# A nanobody interface with a DUF1292 protein

The target is a DUF1292 domain-containing protein from Paenibacillaceae. The site is largely helical, with acidic side chains set among aromatic ones, and it includes a strand whose backbone is open to hydrogen bonding.

Target sequence: MSSEDRAGTPERQSELRSRYGRQLALVSEDGSEEMYAIAAEYRLDGQVYAALQTSAMKKQDELAFFRVVPKEDGDFELDAVTDEDEWEAVAEAYDELLFSEEERS

Starting nanobody: ELQLVESGGGLVQAGGSLTVSCAASGFTSGIYLSGWSRQAPGKERELVAGIFKDGRIRYADTVKGRFTISRDNAKNTLYLQMNSLKPEDTAMYYCARAERNEDRPLVLRTYWGQGTQVTVSG

Modelled complex:
């Protein structure tokens, strides 16, 4: 068995939704505040991720992925997923969820 | 720019078979998911089948055992073979490819074709 384990199956989460509802505000690079809808939230290999989209991104069929990091005050910090290998795993996990999301609801 | 063109739709009797295809051009980066969705009149678009970068395949429960997705990477073409067709399979069938946005590499973008109509009578 190698020291590297394959990434696990994504599991749906609701931490952001429980705290913020369906949307949350993020500050862009230009300092403006934008509302992002939460398209998905899931755990992969112990780390929680979120797929987020603004209204403009939704019109373009675009998503951005963030790492969800709990803060001490019960709030969350959202870090962009910039590592290429991490981003690929997170994006593939999102697509995997699409095929399983409605079987039990 | 990535272009997806579906073809092969048509009118088929219930119980029949049909294969639709999706020719792709202008690919410039890695593809994470290639797949088919469909939209019947008055309904939301739904996923039908997908094939991941590593070759894993997934199907919606409503088509498992009847539909087969495949791809020919040399021709940049994605296929959906549909057998045992039912009137409920009547829909516009859309090819989709999900890949990283080249201008904003943190962003996943899904590209759609214009669709090909499949109509199942009887």

In the starting complex, the binder's third variable loop, CDR3, runs along target residues Asp61 to Phe65 and reaches target Trp87. The other loops, CDR1 and CDR2, join framework residue Leu47 in covering the target helix from Trp87 to Phe99.

All structures and changes in binding here are computed, not measured. Each mutant is made from the running best and compared with it, and its swaps carry forward only if it ranks higher.

## CDR3 beside the target's strand and Trp87

For P105T, the model expects binding to fall. Binder Pro105 only grazes target Trp87, and threonine does the same, so the contacts do not explain the loss. Proline restricts the backbone, and it may help hold CDR3 in a suitable shape.

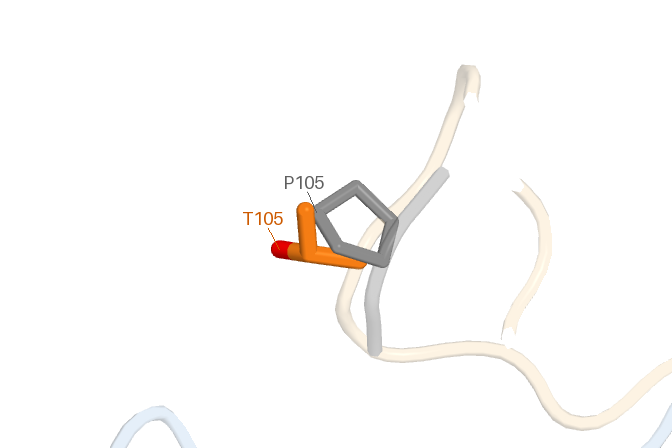
The P105T swap, with no target residue near enough to draw; in the close-ups, old side chains are gray, new ones orange and target residues blue. Dashes in these pictures mark polar contacts in a single prediction; the text counts only contacts that most of the models share.

L106S in the binder is predicted to strengthen binding to the target. Leucine rests against target Thr82. Serine gives up that contact, keeps the hydrogen bond from its backbone to target Trp87, and adds a backbone-to-backbone bond with target Phe65. Nearby, binder Pro105 now packs against target Thr82, while binder Arg100 bonds to the Thr82 backbone and lies against target Glu84. The smaller side chain plausibly lets the loop settle against the strand. This mutant becomes the running best.

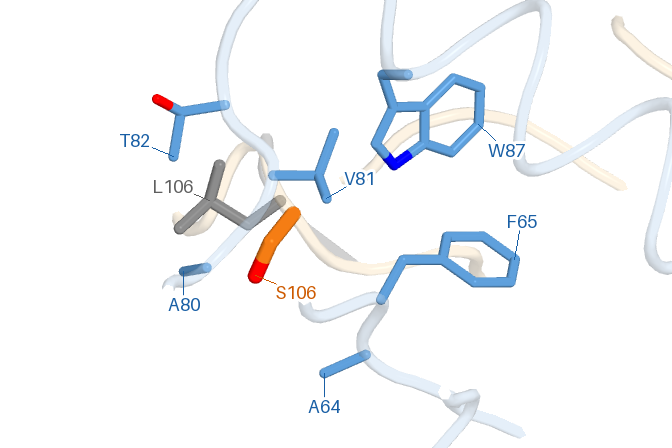
L106S among target Ala64, Phe65, Thr82 and Trp87.

R100L is computed to be strongly unfavorable. Leucine still meets target Trp87 but loses the arginine's contacts with target Thr82 and Glu84. Binder Tyr32 also loses its packing against target Trp87 and Ala91 and its bond to the backbone of target Glu92. The cost may therefore come from disturbing the neighborhood as much as from removing the arginine.

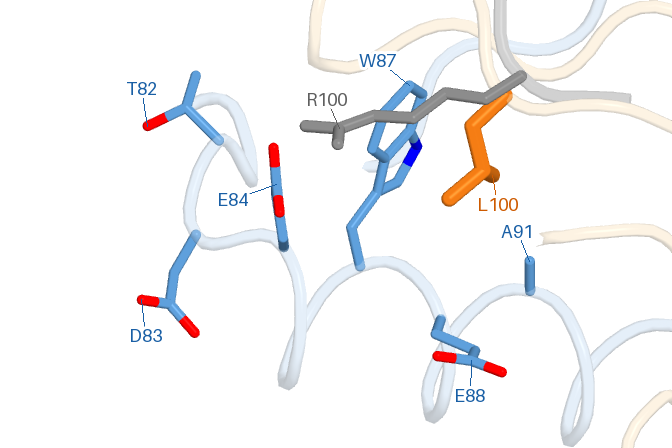
R100L beside target Thr82, Glu84, Trp87 and Ala91.

As a result of R109S, predicted affinity is neither gained nor lost. Binder Arg109 bonds to the backbone of target Gln60 and forms a salt bridge with target Glu62, whereas serine merely brushes target Asp61 and Glu62. Charged groups must shed water to pair, which may leave this bridge with little net value. Arg109 stays.

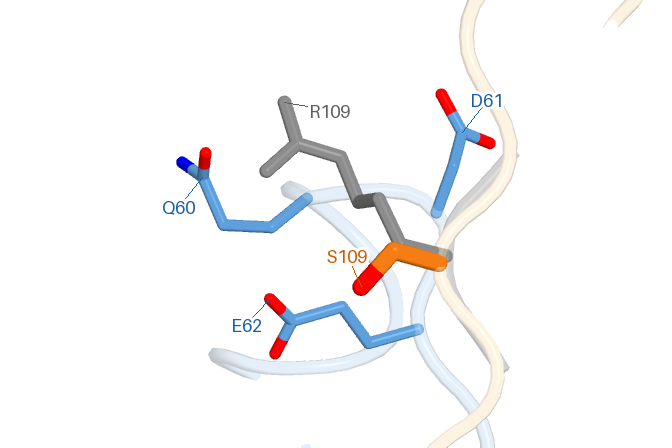
R109S with target Gln60, Asp61 and Glu62.

## The helix face and the strand edge

By the model's reckoning, Y32K together with R56Y is a non-event for binding. In CDR1, Tyr32 lies across target Trp87, Glu88, Ala91 and Glu92 and bonds to the helix backbone, while lysine finds no lasting contact. In CDR2, Arg56 forms salt bridges with target Glu92 and Glu96, while tyrosine only skims target Arg6 and Glu96. Binder Arg109 also loses its salt bridge. These contacts appear dispensable, although a double mutant can hide opposing effects. Neither swap is kept.

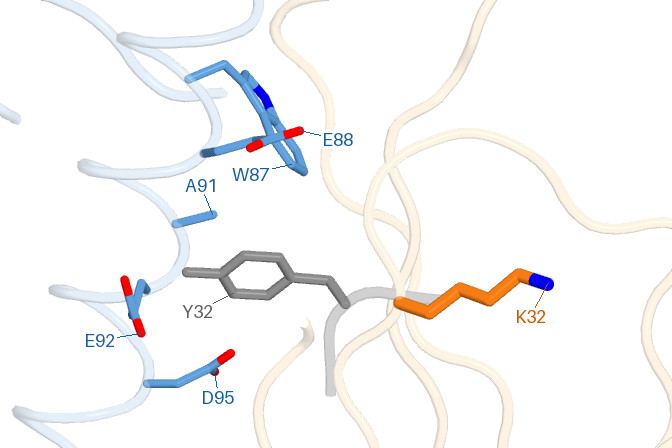
Y32K from the double mutant, facing target Trp87, Glu88, Ala91 and Glu92.

For L108G, the predicted verdict is an equivalent binder. Glycine preserves the backbone hydrogen bond with target Leu63 but loses the leucine's packing against target Phe65 and Trp87. Elsewhere, binder Lys53 gains packing against target Glu88, and binder Tyr32 and Arg109 lose some polar contact. The backbone seems to matter more at position 108 than a large side chain does. The running best is unchanged.

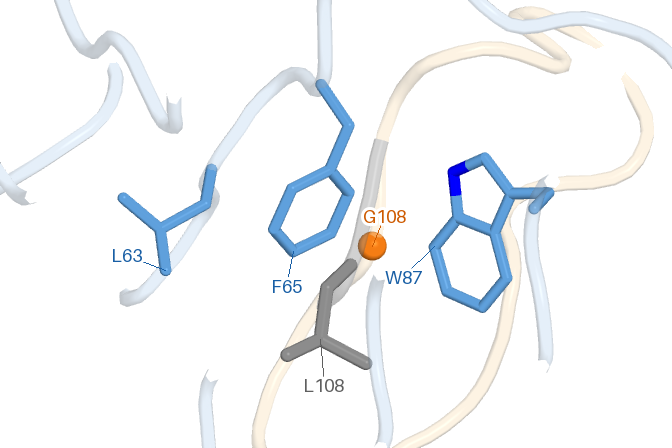
L108G next to target Leu63, Phe65 and Trp87.

For S106K, the model expects binding to drop. Lysine forms a salt bridge with target Glu84, bonds to the backbone of target Thr82 and leans on target Trp87. Binder Arg100 trades its Thr82 bond for salt bridges with target Glu84 and Glu88. However, the backbone bond to target Phe65 disappears, as does the packing of binder Pro105 against Thr82. Added charge pairs apparently do not make up for the loop arrangement that serine allows, so serine stays.

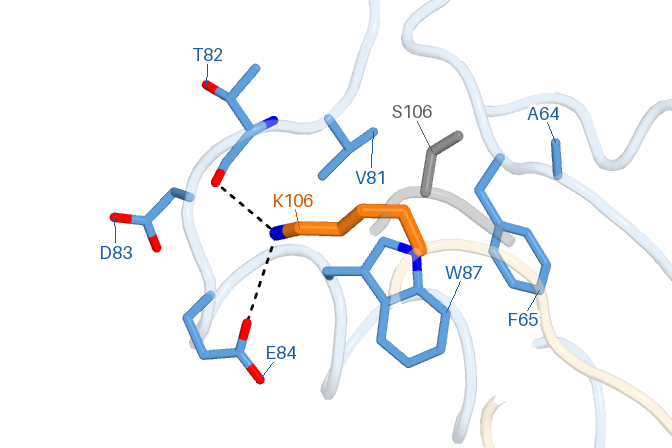
S106K with target Phe65, Thr82, Glu84 and Trp87.

V107I and T110D, made together in the binder, weaken predicted binding. Val107 contacts target Met57, Glu62 and Ala64, and isoleucine loses the Met57 contact. Aspartate at 110 retains the threonine's backbone bond to target Asp61, while binder Tyr32 loses its bond to target Glu92. Isoleucine may fit less well, or the new negative charge may be unwelcome beside acidic target residues. The pair cannot separate these explanations, and both swaps are dropped.

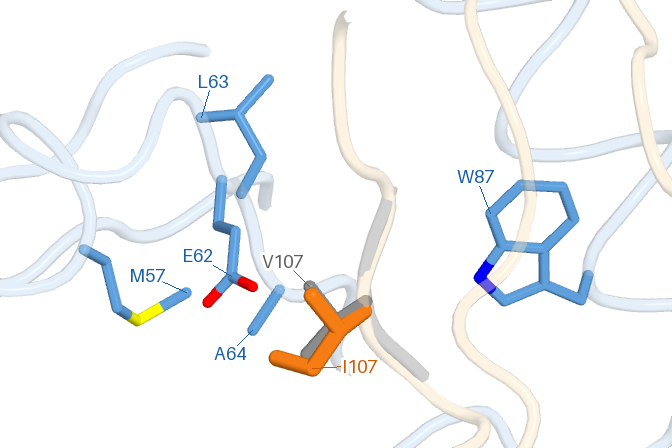
V107I near target Met57, Glu62 and Ala64.

Y32K on its own has no appreciable computed effect. This time the lysine lies against target Trp87 and Glu88 and forms a salt bridge with the latter, replacing the tyrosine's broader coverage of the helix. Together with the earlier double mutant, this suggests that binder position 32 does not require an aromatic ring. With no gain from the swap, Tyr32 remains.

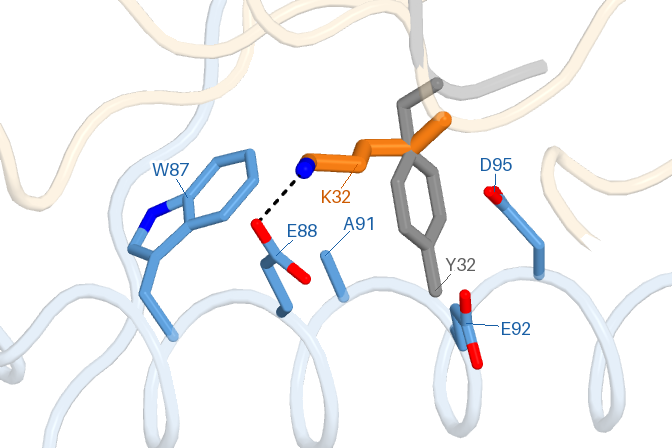
The single swap Y32K beside target Trp87, Glu88, Ala91 and Glu92.

As a result of S106V, a large amount of predicted affinity is lost. Valine keeps the serine's backbone bonds to target Phe65 and Trp87 and adds packing against target Ala80 and Thr82, but binder Pro105 loses its own contact with Thr82. Leucine, lysine and valine at 106 all engage Thr82 themselves, all lack that Pro105 contact, and all rank below serine. A larger side chain may crowd the loop here, though the contacts alone do not account for the size of valine's penalty.

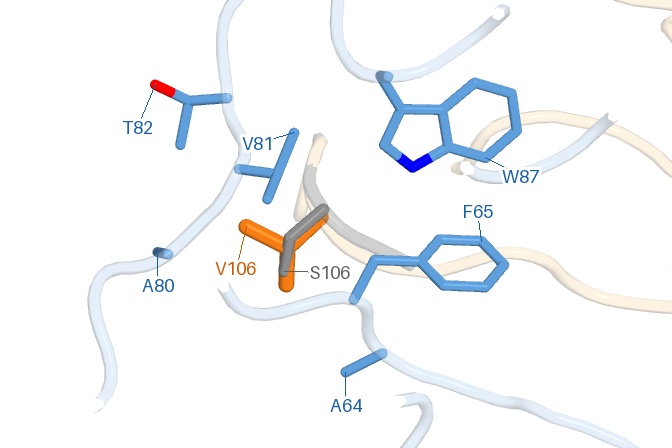
S106V among target Phe65, Ala80, Thr82 and Trp87.

## Around the target's Glu96, Phe99 and Phe65

As the model sees it, G50P with R58T is a loss for binding. Binder Gly50 scarcely reaches target Phe99, whereas proline packs against it. Threonine at 58 keeps the arginine's contact with Phe99 but loses its salt bridge to target Glu96. The missing bridge could matter, or proline could strain a backbone that suits glycine. Neither swap can be blamed separately, and neither is kept.

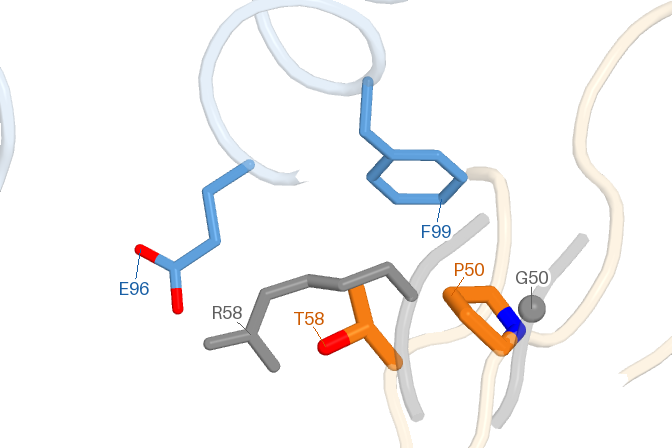
G50P and R58T with target Glu96 and Phe99.

The computed verdict on R56G is a binder of about equal strength. Glycine gives up the arginine's salt bridges to target Glu92 and Glu96 and makes no persistent contact in their place. Since the whole side chain can go without apparent cost, those bridges probably add little. The running best still carries only L106S.

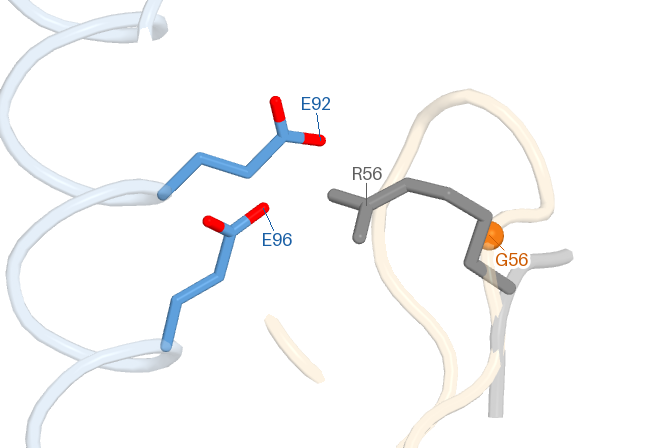
R56G opposite target Glu92 and Glu96.

For L33F combined with L108A, the model expects binding to rise. In CDR1, phenylalanine keeps the leucine's contact with target Asp95 and also reaches target Phe99, bringing aromatic rings together. In CDR3, alanine preserves the backbone bond to target Leu63 and still touches target Phe65 and Trp87 with less bulk. The gain comes even though binder Tyr32 loses contact with target Glu92 and binder Arg109 loses its salt bridge. Better helix coverage, an easier fit at the strand, or both could be responsible. Both swaps join L106S in the running best.

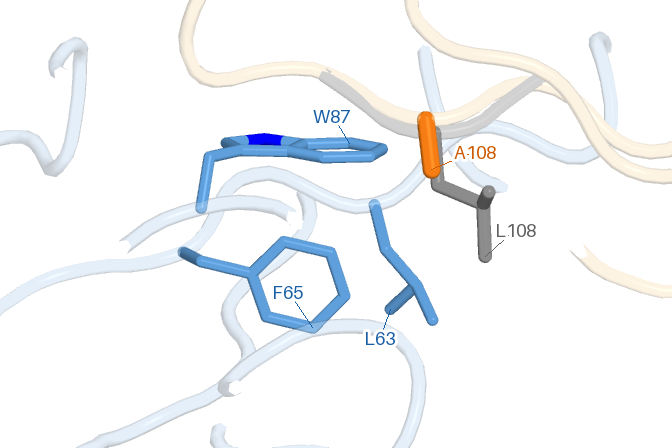
L108A beside target Leu63, Phe65 and Trp87.

R56I in the binder leaves modelled binding as it is. In this background, Arg56 pairs with target Glu96 but also sits near the positive charge of target Arg6. Isoleucine removes both attraction and repulsion and packs against Arg6. The result agrees with the glycine and tyrosine variants in suggesting a tolerant position, and the swap is not retained.

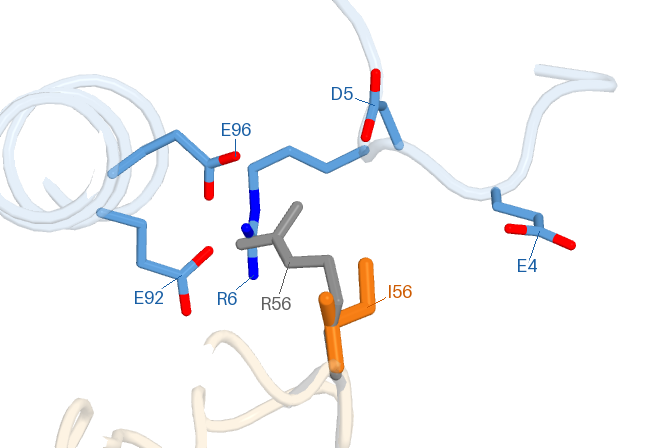
R56I with target Arg6, Glu92 and Glu96.

R58E is predicted to have essentially no effect. Glutamate still lies against target Phe99, but it replaces the salt bridge to target Glu96 with a close approach of like charges. Tolerance of this reversal suggests that charge matters little at binder position 58. It also casts suspicion on proline in the G50P and R58T pair, without settling the question. Arg58 stays.

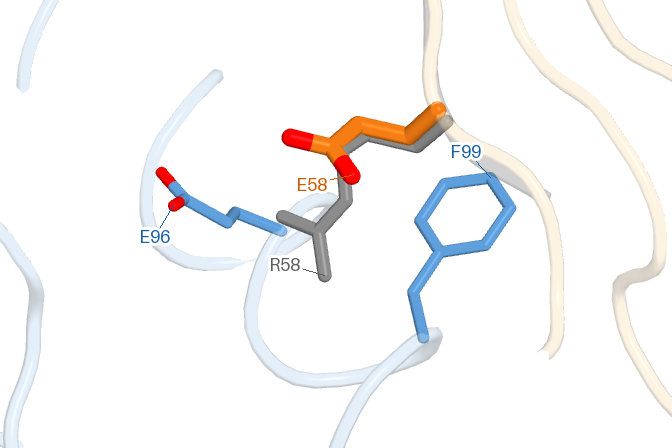
R58E next to target Glu96 and Phe99.

## CDR3 between helix and strand

With R100I, computed affinity is neither gained nor lost. Isoleucine packs against target Trp87 and Glu88, giving up the arginine's contacts with target Thr82 and Glu84. Hydrogen bonding to Trp87 shifts from the backbones of binder Pro105 and Ser106 to that of Val107, and binder Tyr32 trades packing against Trp87 for target Glu92. Arginine is thus not essential in this background, though it is retained. The contrast with R100L could reflect side-chain shape or the swaps adopted since.

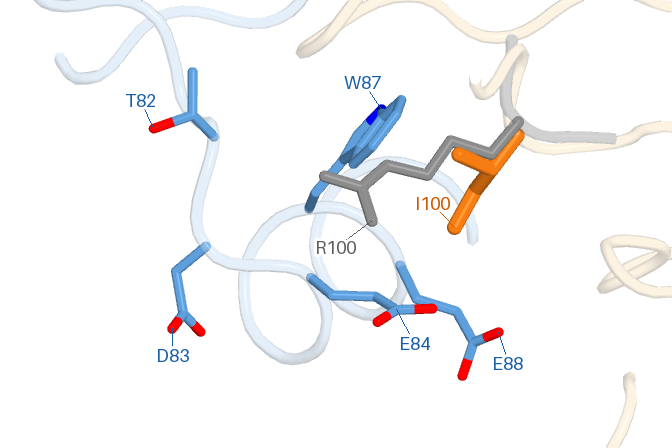
R100I among target Thr82, Glu84, Trp87 and Glu88.

In the model's view, A108F is a large loss for binding. Phenylalanine keeps the backbone bond to target Leu63 and extends the alanine's packing from target Phe65 and Trp87 to Leu63 and Tyr94 as well. Binder Tyr32 also gains contact with target Asp95. More contact need not mean a better fit: glycine, alanine and leucine are all accommodated at 108, so the rigid ring probably overfills the space. Alanine stays.

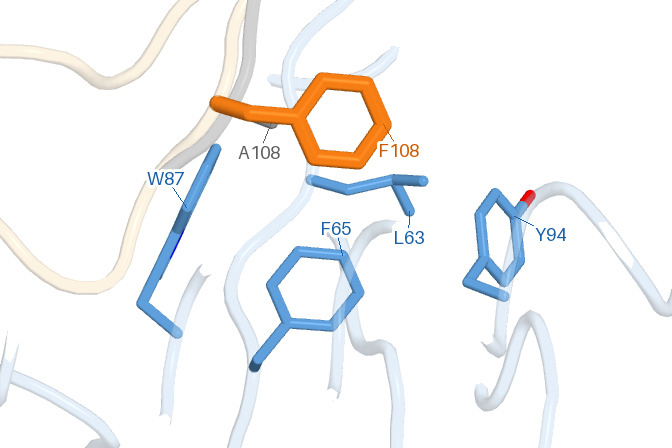
A108F amid target Leu63, Phe65, Trp87 and Tyr94.

For A98K, the predicted verdict is an improved binder. Binder Ala98, at the base of CDR3, has no stable contact with the target. Lysine is long enough to lie against target Asp95 and form a salt bridge with it. Meanwhile, binder Arg109 gains a bond to the backbone of target Gln60, and binder Ala108 loses contact with target Phe65. Asp95 is already flanked by binder Phe33 and Phe52, and a carboxylate partly screened from water may benefit especially from a positive partner. The swap carries forward.

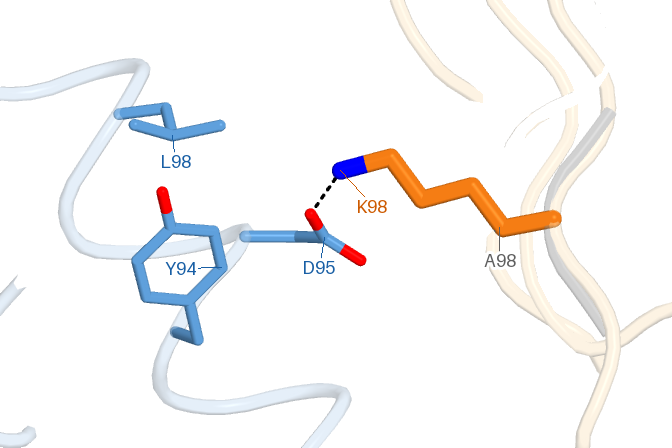
A98K with target Tyr94, Asp95 and Leu98.

For R104F, the model expects binding to hold. Binder Arg104 forms a salt bridge with target Glu62, whereas phenylalanine makes no sustained contact. As with R109S, an individual bridge to Glu62 appears expendable. The swap is not adopted.

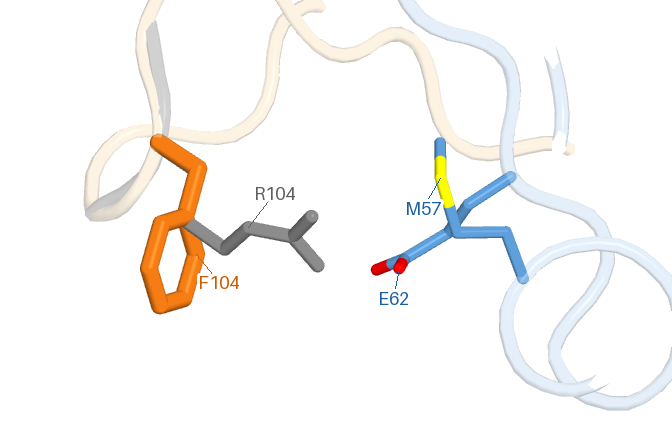
R104F near target Met57 and Glu62.

## The interface as a whole

The best design overall carries L33F, A98K, L106S and L108A, and it is predicted to bind far better than the starting nanobody.

Final sequence: ELQLVESGGGLVQAGGSLTVSCAASGFTSGIYFSGWSRQAPGKERELVAGIFKDGRIRYADTVKGRFTISRDNAKNTLYLQMNSLKPEDTAMYYCARKERNEDRPSVARTYWGQGTQVTVSG

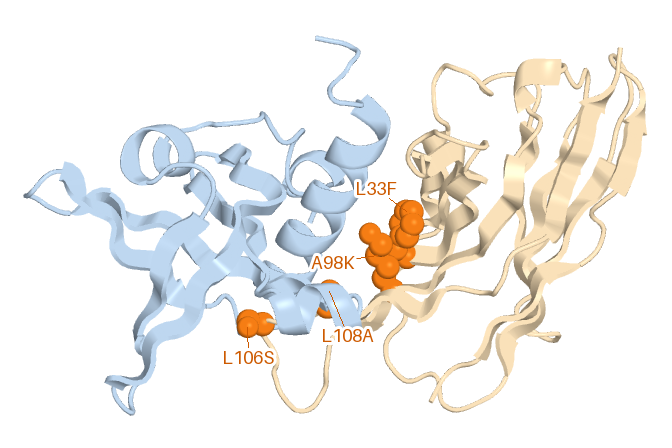
The whole final complex, with the target pale blue, the binder pale orange and side chains that differ from the start as orange spheres.

Along the target's strand edge, the predictions favor a CDR3 that pairs through its backbone, with binder positions 106, 108 and 110 bonding to target Phe65, Leu63 and Asp61, respectively. Serine is preferred at 106, a small residue such as alanine suffices at 108, and proline outranks threonine at 105. Along the helix, they favor lysine at binder position 98 to meet target Asp95. Phenylalanine at 33, reaching target Phe99, is also favored, although its benefit is seen only together with Ala108.

Binder positions 32, 56, 58, 104 and 109 each tolerate the loss of their original polar contacts, so an acidic target does not reward positive charge everywhere. The predictions argue against leucine, lysine or valine at 106, phenylalanine at 108, and the pairs G50P with R58T and V107I with T110D. Position 100 calls for care: arginine serves throughout and isoleucine is tolerated in one background, but leucine carries a large predicted cost in another.